Target, an AbiV family abortive infection protein from Bacilli: MSTDNRTHFNIADTINFNSAIDHIVELLNNSFVLLQNNSYGSSAFFAITALEETAKTHFSMYMAHDLSMKKNKDILMNHAKKHSLAISPVFKIGDRLSNALGIEKVDELVLRVNQKNGLMDLRNNAIYWYTDTDGTHFPKDYFDKNMAIELLLFSIESFDDSLVGYTDYSITASHMTDDLFKLAEQQYAKK

Starting binder, a 63-residue minibinder: MKKKALEVYERNYRKLQRLIKAGDEEELEIFVKNVRFFKKLADKELKEALQKILDYYEEYINQ

A model of the two together, with the target as the first chain:
């Protein structure tokens, strides 16, 4: 069977866009539920997955836009934008995340997300154990409560910044993720 | 303007103003392209709301 059936999803209409919104909100809500269960690795896993699905949805919107426009002028922009849209959410325009975590922590998270394979490494460490020359490592060795909250808040803000607003449906959905932001922020021990 | 269209307008207007203040021309261009895309798909009232966003952007770049 050819892989061409799965390799590209074009978000070409509002129904599919709003379905992607629902999908991401579900992942964010699952992350919060696991946070409340003190399952910090699993909570982080769903937050990182929501971040990746946000980037993919944003990239798919951009690709749909390019297909409706003549592609020769956007080829360089498309290549450079794929990397930026897929793995590098940028929070230059709002204060909510910086007020919750502090600017130094936000800068740290941006750097980790922008590293080559940075999200994949974080996601793998969130759910798998492994052994190396230093010993055997479990997700609880890497993820505590604060880190799970940091990733959840970062992922909510990426969703909000990248996707909310283009449809009335997404604005309605953002009320739910705004509530998740407030509830998770209340548990964060700022240092 | 219906409540839903007003919410779309106000949300995107805030984002437009924040992007202008930040001076991030790359993110501003991405945002405007997305607004144009969703305007094509929107019903009449949402189309008008998104067009008002594009009108403010055009005024901004022509100053």
């Amino acid at each position: 069977m050819s892989t061409d059936n799965r390799t590209h999803f074009n978000i070409a209409d509002t129904i599919n866009f709003n379905s992607a919104i629902d999908h991401i909100v579900e992942l964010l809500n699952n992350s919060f539920v696991l946070l409340q269960n003190n399952s910090y690795g699993s909570s982080a896993f769903f937050a990182i997955t929501a971040l990746e699905e946000t980037a993919k949805t944003h990239f798919s919107m951009y690709m749909a836009h390019d297909l409706s426009m003549k592609k020769n002028k956007d080829i360089l922009m498309n290549h450079a934008k794929k990397h930026s849209l897929a793995i590098s959410p940028v929070f230059k325009i709002g204060d909510r995340l910086s007020n919750a975590l502090g600017i130094e922590k936000v800068d740290e998270l941006v750097l980790r997300v922008n590293q080559k394979n940075g999200l994949m490494d974080l996601r793998n460490n969130a759910i798998y154990w492994y052994t190396d020359t230093d010993g055997t490592h479990f997700p609880k060795d890497y993820f505590d409560k604060n880190m799970a909250i940091e990733l959840l808040l970062f992922s909510i803000e990426s969703f909000d910044d990248s996707l909310v607003g283009y449809t009335d449906y997404s604005i309605t959905a953002s009320h739910m993720t705004d509530d998740l932001f407030k509830l998770a922020e209340q548990q964060y021990a700022k240092k | 303007m219906k409540k839903k269209a007003l919410e779309v307008y106000e949300r995107n207007y805030r984002k437009l103003q924040r992007l202008i203040k930040a001076g991030d021309e790359e993110e501003l261009e991405i945002f405007v392209k997305n607004v144009r895309f969703f305007k094509k798909l929107a019903d009449k009232e949402l189309k008008e709301a998104l067009q008002k966003i594009l009108d403010y952007y055009e005024e901004y770049i022509n100053q």

The site centers on the target's V164 to T167 loop. The binder's helix 1 runs past this loop and target I93, D160, D161, D168 and I171. Helix 2 faces the loop too, along with target A12, D13, F17, H58, M61, Y62 and H65.

All structures and binding effects here come from evaluating computer models, not from measurement. Swaps always name binder residues, and each step is compared with the running best, initially the starting binder.

## Step 1: K4N, V35A

Binder K4 forms a salt bridge with target D168, and V35 grazes target Y166. What do K4N and V35A do?

Result: The pair is predicted to be strongly deleterious. N4 still touches D168 but has no charge to pair with it, and binder R11 loses a hydrogen bond to the target's D160 backbone. A35 still grazes Y166, though its smaller size might weaken the binder's own packing.

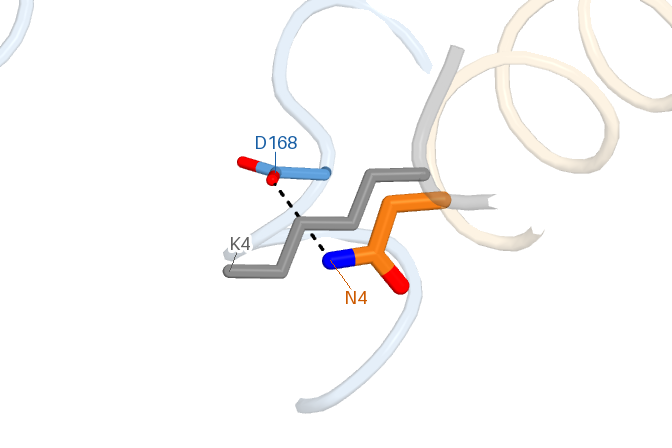
K4N beside target D168, with the old side chain gray, the new one orange and target residues blue. The close-ups each come from a single predicted structure, whose polar contacts are dashed; the text goes by what most predictions agree on, which may be fewer bonds.

## Step 2: E7K, R18I, L41K

Binder E7 brushes target I171, R18 rests on I93, and L41 on D13. How do E7K, R18I and L41K fare?

Result: This set is predicted to be deleterious. K7 now lies against I171 and I18 keeps I93, but K41 leaves D13 and only skims target A12 and T14. That looser fit may contribute.

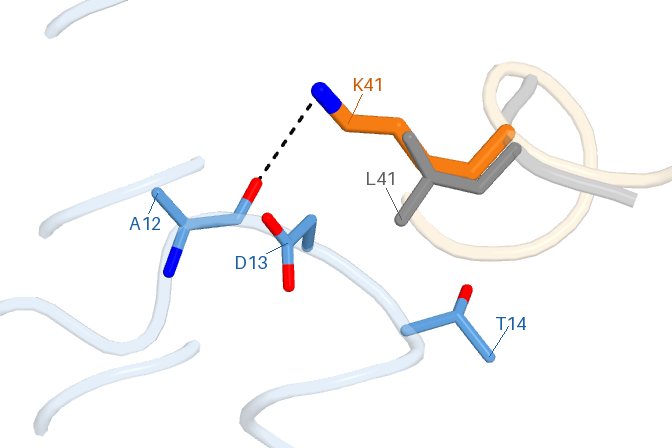
L41K near target A12, D13 and T14.

## Step 3: R18N, F38M

Binder R18 touches target I93, while F38 nestles among F17, M61, Y166 and T167. What follows from R18N and F38M?

Result: The predicted effect is neutral, so the starting binder stays. N18 hydrogen-bonds to the I93 backbone, and M38 keeps F17, M61 and Y166. Flexible, nonpolar methionine seems a workable stand-in for the ring.

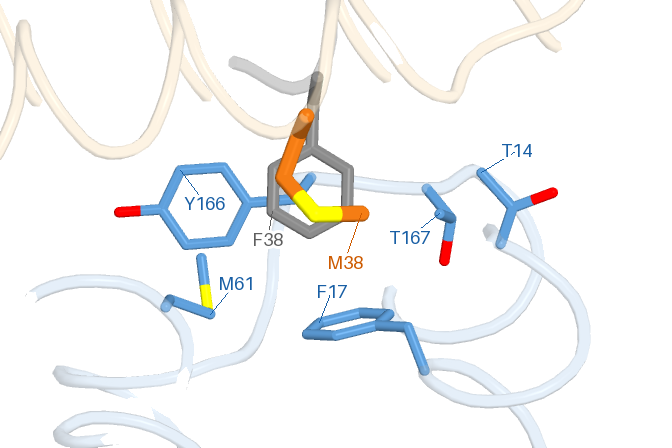
F38M among target T14, F17, M61, Y166 and T167.

## Step 4: R11M, K15Y, K33T

Binder R11 forms a salt bridge with target D160, K15 hydrogen-bonds to the D161 backbone, and K33 contacts Y62 and H65. What happens with R11M, K15Y and K33T?

Result: These swaps are predicted to be strongly deleterious, and the binder cannot be placed reliably. Removing positive charges that face an acidic patch is a plausible cause, but no single swap can be blamed.

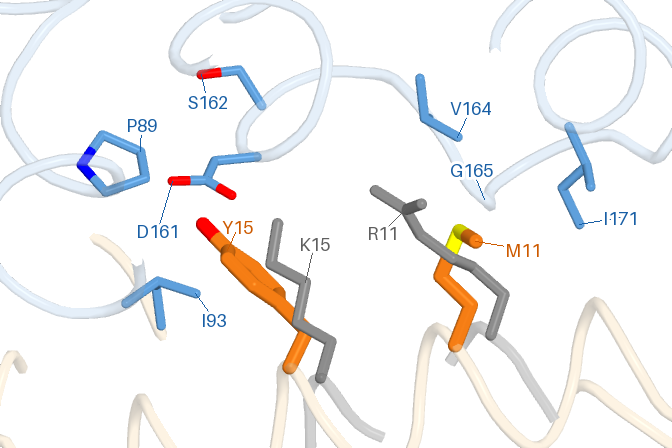
R11M and K15Y with target I93, D161, V164 and I171.

## Step 5: F31H, L46I

Binder F31 lies against target Y166, and L46 just reaches D168. What comes of F31H and L46I?

Result: Together they are predicted to be beneficial, and both enter the running best. H31 keeps the packing on Y166 and adds a hydrogen bond, while I46 settles against D168. Binder K15 also gains a hydrogen bond to Y166. Tyrosine offers both a ring and a hydroxyl, which may suit a polar ring as its partner, though either swap could supply the gain.

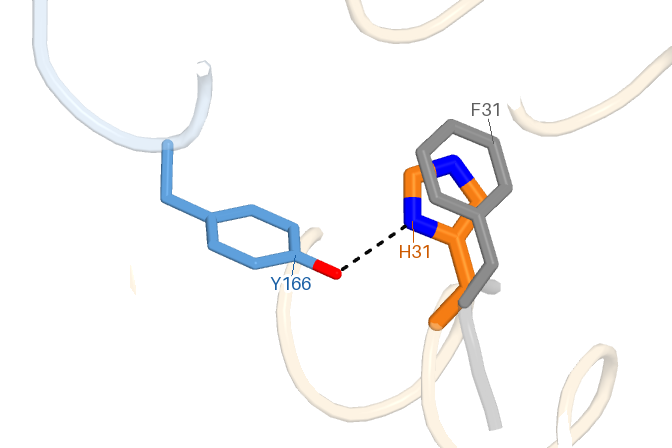
F31H beside target Y166.

## Step 6: K15E, A22V, L41A

Binder K15 hydrogen-bonds to target Y166 and the D161 backbone, A22 has no steady contact, and L41 touches D13. How does the design take K15E, A22V and L41A?

Result: The combination is predicted to be strongly deleterious, with no dependable binding geometry. Glutamate cannot donate lysine's hydrogen bonds and would bring negative charge near D161, making K15E a reasonable suspect.

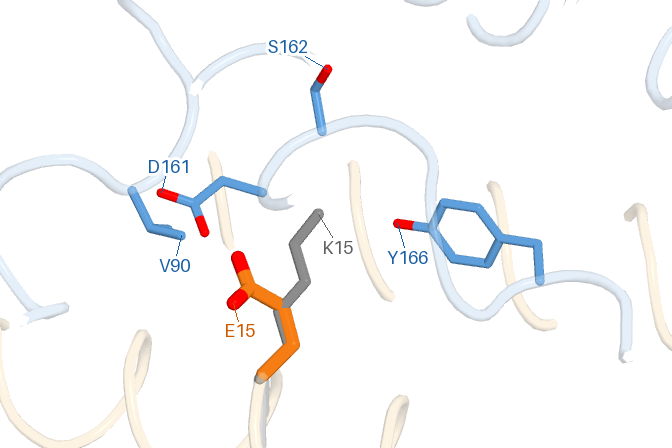
K15E laid onto the earlier design's pose, near target V90, D161, S162 and Y166.

## Step 7: K4I, I30E, D43K

Binder K4 pairs with target D168, I30 leans on Y62, and D43 has no steady partner. What is the effect of K4I, I30E and D43K?

Result: The trio is predicted to be neutral and is not kept. I4 touches both D168 and I171, E30 stays on Y62, and K43 finds no partner. Binder E7 gains a hydrogen bond to target H175. Extra packing may offset the lost salt bridge, which suggests that charge at position 4 is optional.

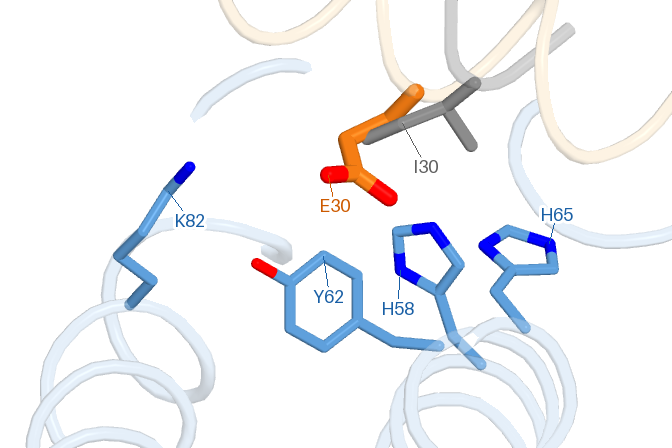
I30E near target H58, Y62, H65 and K82.

## Step 8: N12F, A22F

Binder N12 hydrogen-bonds to the backbone of target G165, and A22 makes no lasting contact. What do N12F and A22F bring?

Result: They are predicted to be strongly deleterious, leaving the binder's placement uncertain. Phenylalanine cannot make that hydrogen bond and may be too bulky so close to the loop, although F22 could also be responsible.

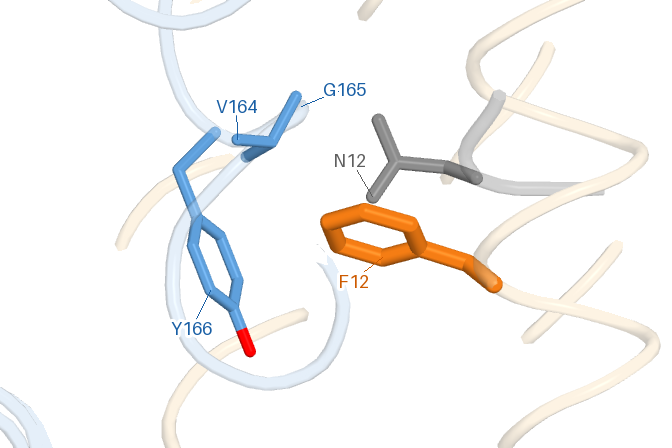
N12F beside target V164, G165 and Y166.

## Step 9: I30Y, F38Q

Binder I30 touches target Y62, and F38 sits among F17, M61, Y166 and T167. Where do I30Y and F38Q lead?

Result: The change is predicted to be strongly deleterious, and no credible docked arrangement emerges. Glutamine is about the size of the methionine tolerated in step 3, so its polarity may be the problem in this largely nonpolar pocket. The share of Y30 is unknown.

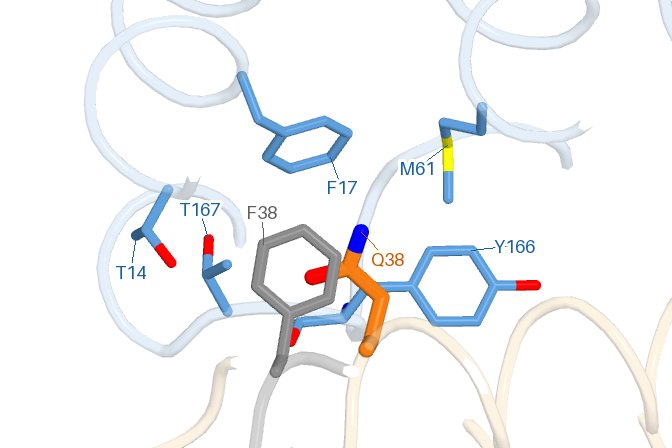
F38Q among target T14, F17, M61, Y166 and T167.

## Step 10: K15Y, L19W, I30K

Binder K15 bonds to target Y166 and the D161 backbone, L19 touches I93, and I30 touches Y62. How do K15Y, L19W and I30K compare?

Result: The swaps are predicted to be deleterious. Y15 bonds to the backbones of target D160 and V164 instead, W19 moves onto P89 and K92, and K30 stays on Y62. The new contacts may not make up for losing lysine's charge and its original bonds.

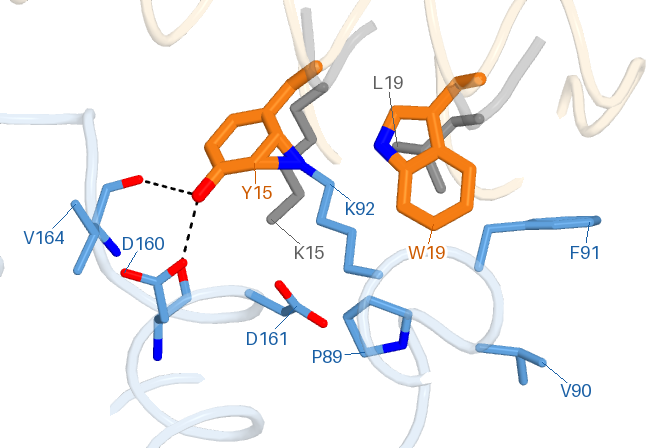
K15Y and L19W near target P89, K92, D160, D161 and V164.

## Step 11: K4I, R11K, I30E

Binder K4 pairs with target D168, R11 pairs with D160 and touches V164 and G165, and I30 meets Y62. What do K4I, R11K and I30E do together?

Result: This combination is predicted to be beneficial and becomes the running best. K11 keeps the D160 salt bridge and lies along V164, G165 and I171. I4 and E30 behave as in step 7, the bond from binder E7 to target H175 reappears, and binder R18 pairs with target D161. The comparison with step 7 points to R11K, perhaps because slimmer lysine fits better, but that step also carried D43K, so the credit is uncertain.

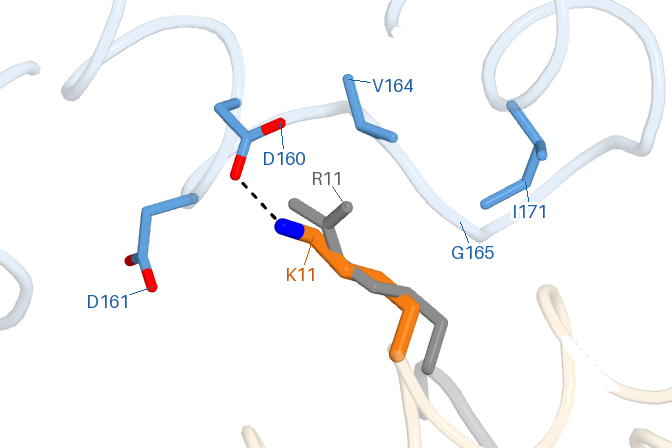
R11K with target D160, D161, V164, G165 and I171.

## Step 12: I4P, R18Q, E26V

Binder I4 covers target D168 and I171, R18 touches V90 and pairs with D161, and E26 has no steady contact. What follows from I4P, R18Q and E26V?

Result: The predicted effect is strongly deleterious. P4 hardly reaches D168, Q18 gives up the salt bridge and rests on target I93, and V26 stays unengaged. Proline may also disturb helix 1. Since step 3 tolerated an uncharged residue at 18, that lost charge may not be the main cause.

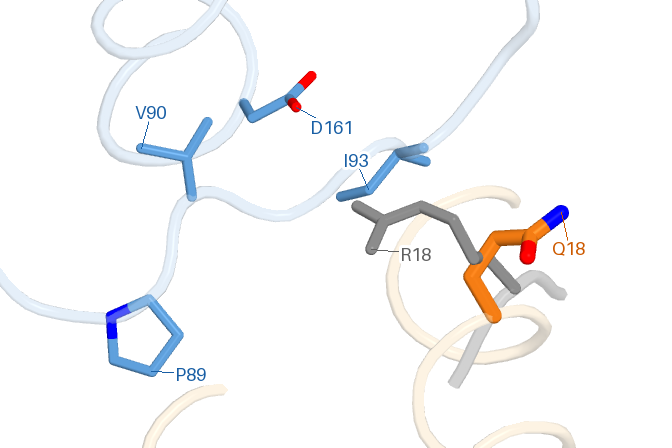
R18Q near target P89, V90, I93 and D161.

## Step 13: E30Q, N34Q, F37H

Binder E30 touches target Y62, N34 lies against M61 and Y166 and bonds to H65, and F37 spans A12 and H65. How do E30Q, N34Q and F37H fare?

Result: They are predicted to be neutral, leaving the running best unchanged. Q30 keeps Y62, Q34 keeps its packing without the H65 bond, and H37 turns to target F9. This stretch seems to allow some variation.

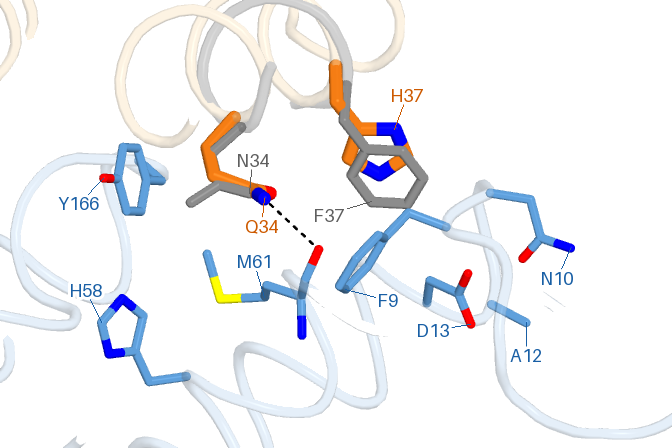
N34Q and F37H with target F9, A12, M61 and Y166.

## Step 14: E30R, H31S, F38W

Binder E30 meets target Y62, H31 packs and bonds with Y166, and F38 contacts F17, Y166 and T167. What happens with E30R, H31S and F38W?

Result: This set is predicted to be strongly deleterious, and the binder shifts. R30 stays on Y62, and W38 reaches further, to target D13 and T14. However, S31 only grazes Y166, and binder V35 loses it. A looser hold on that tyrosine, an oversized ring at 38, or both could explain the decline.

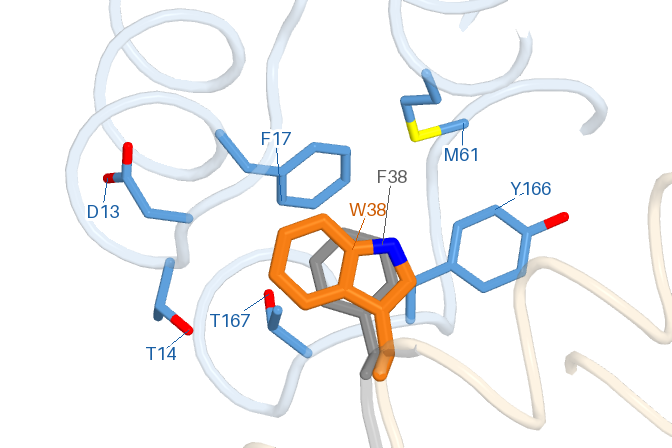
F38W among target D13, T14, F17, Y166 and T167.

## Step 15: K15L, E26D, E27D

Binder K15 bonds to the target's D161 backbone, E26 has no steady partner, and E27 skims H58 and S88. What comes of K15L, E26D and E27D?

Result: The three are predicted to be strongly deleterious, and the binder changes position. L15 rests on target I93, D26 stays unengaged, and D27 gains a salt bridge with target K92. The loss of lysine's charge and backbone bond probably outweighs these gains.

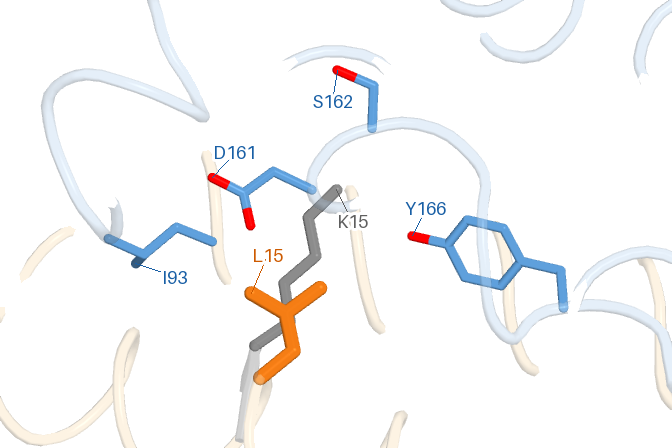
K15L near target I93, D161, S162 and Y166.

## Step 16: K11L, K33L, F38G

Binder K11 pairs with target D160, K33 touches H65, and F38 contacts F17, Y166 and T167. What is the effect of K11L, K33L and F38G?

Result: The swaps are predicted to be strongly deleterious, with the binder displaced. L11 touches only target I171, L33 contacts Y62 and H65, and G38 scarcely meets Y166 and T167. Both the broken salt bridge and the emptied pocket are likely costs, and glycine may weaken helix 2.

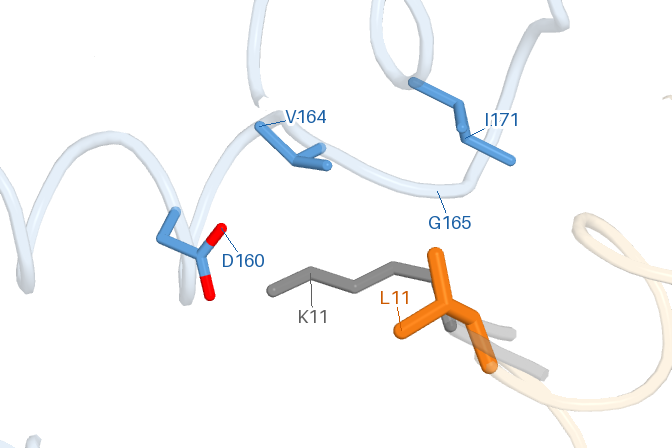
K11L with target D160, V164, G165 and I171.

## Step 17: K15A, L41Y

Binder K15 bonds to the target's D161 backbone, and L41 touches D13. Where do K15A and L41Y lead?

Result: The pair is predicted to be strongly deleterious, and the modelled placement is unreliable. Alanine removes the charge and hydrogen bond at 15, while tyrosine may crowd the target around D13.

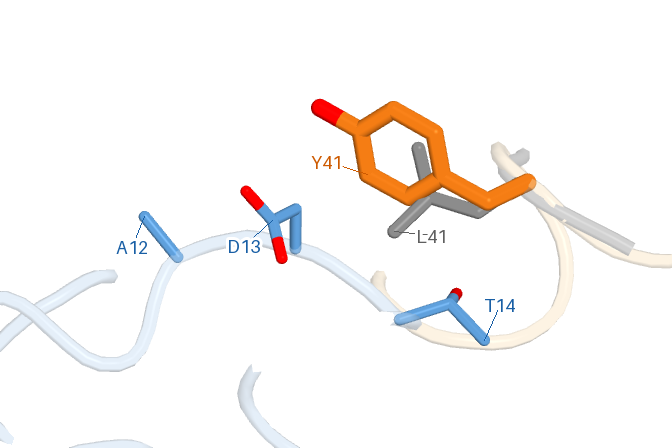
L41Y laid onto the earlier design's pose, near target A12, D13 and T14.

## Step 18: F37L, L41Q, L50H

Binder F37 spans target A12 and H65, L41 touches D13, and L50 brushes G165 and Y166. What do F37L, L41Q and L50H bring?

Result: The trio is predicted to be beneficial, and all are kept. L37 retains A12 and H65. Q41 hydrogen-bonds to the backbones of target A12 and T14 and to the T14 side chain. H50 lies against Y166 and bonds to its backbone. The polar replacements appear to satisfy groups that leucine could not, though their contributions are not separated.

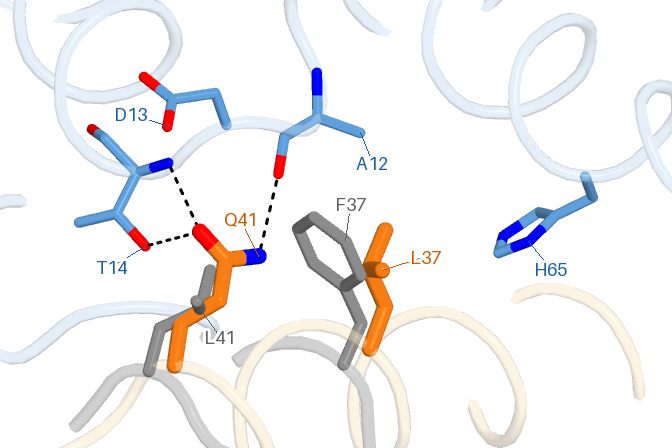
F37L and L41Q with target A12, D13, T14 and H65.

## What this target wants

The best design overall: MKKIALEVYEKNYRKLQRLIKAGDEEELEEHVKNVRLFKKQADKEIKEAHQKILDYYEEYINQ

It carries K4I, R11K, I30E, F31H, F37L, L41Q, L46I and L50H. Its modelled interface is confident, and it is predicted to bind far better than the starting binder.

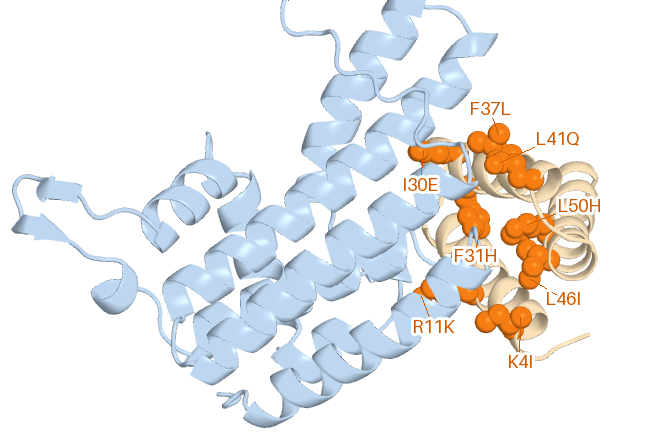
The whole final complex, with the target pale blue, the binder pale orange and side chains that differ from the start as orange spheres.

The predictions favor surrounding target Y166. Binder H31 and H50 combine packing with hydrogen bonds there, supported by N34, V35 and F38. Position 38 appears to need a sizeable nonpolar side chain, phenylalanine or methionine, against target F17 and M61.

On helix 1, they favor a positive residue at 11 for target D160, lysine at 15 for the D161 backbone, and asparagine at 12 for the G165 backbone. Every variant that replaces K15 is predicted to be deleterious, though each has other swaps too.

At the edges, the favored design places isoleucines at 4 and 46 against target D168, and glutamine at 41 to bond with A12 and T14. Positions 30 and 37 look more flexible.

The predictions argue against uncharged residues at 11, a bulky ring at 12, proline at 4, serine at 31, and glycine, glutamine or tryptophan at 38. Each warning rests on swaps made in combination.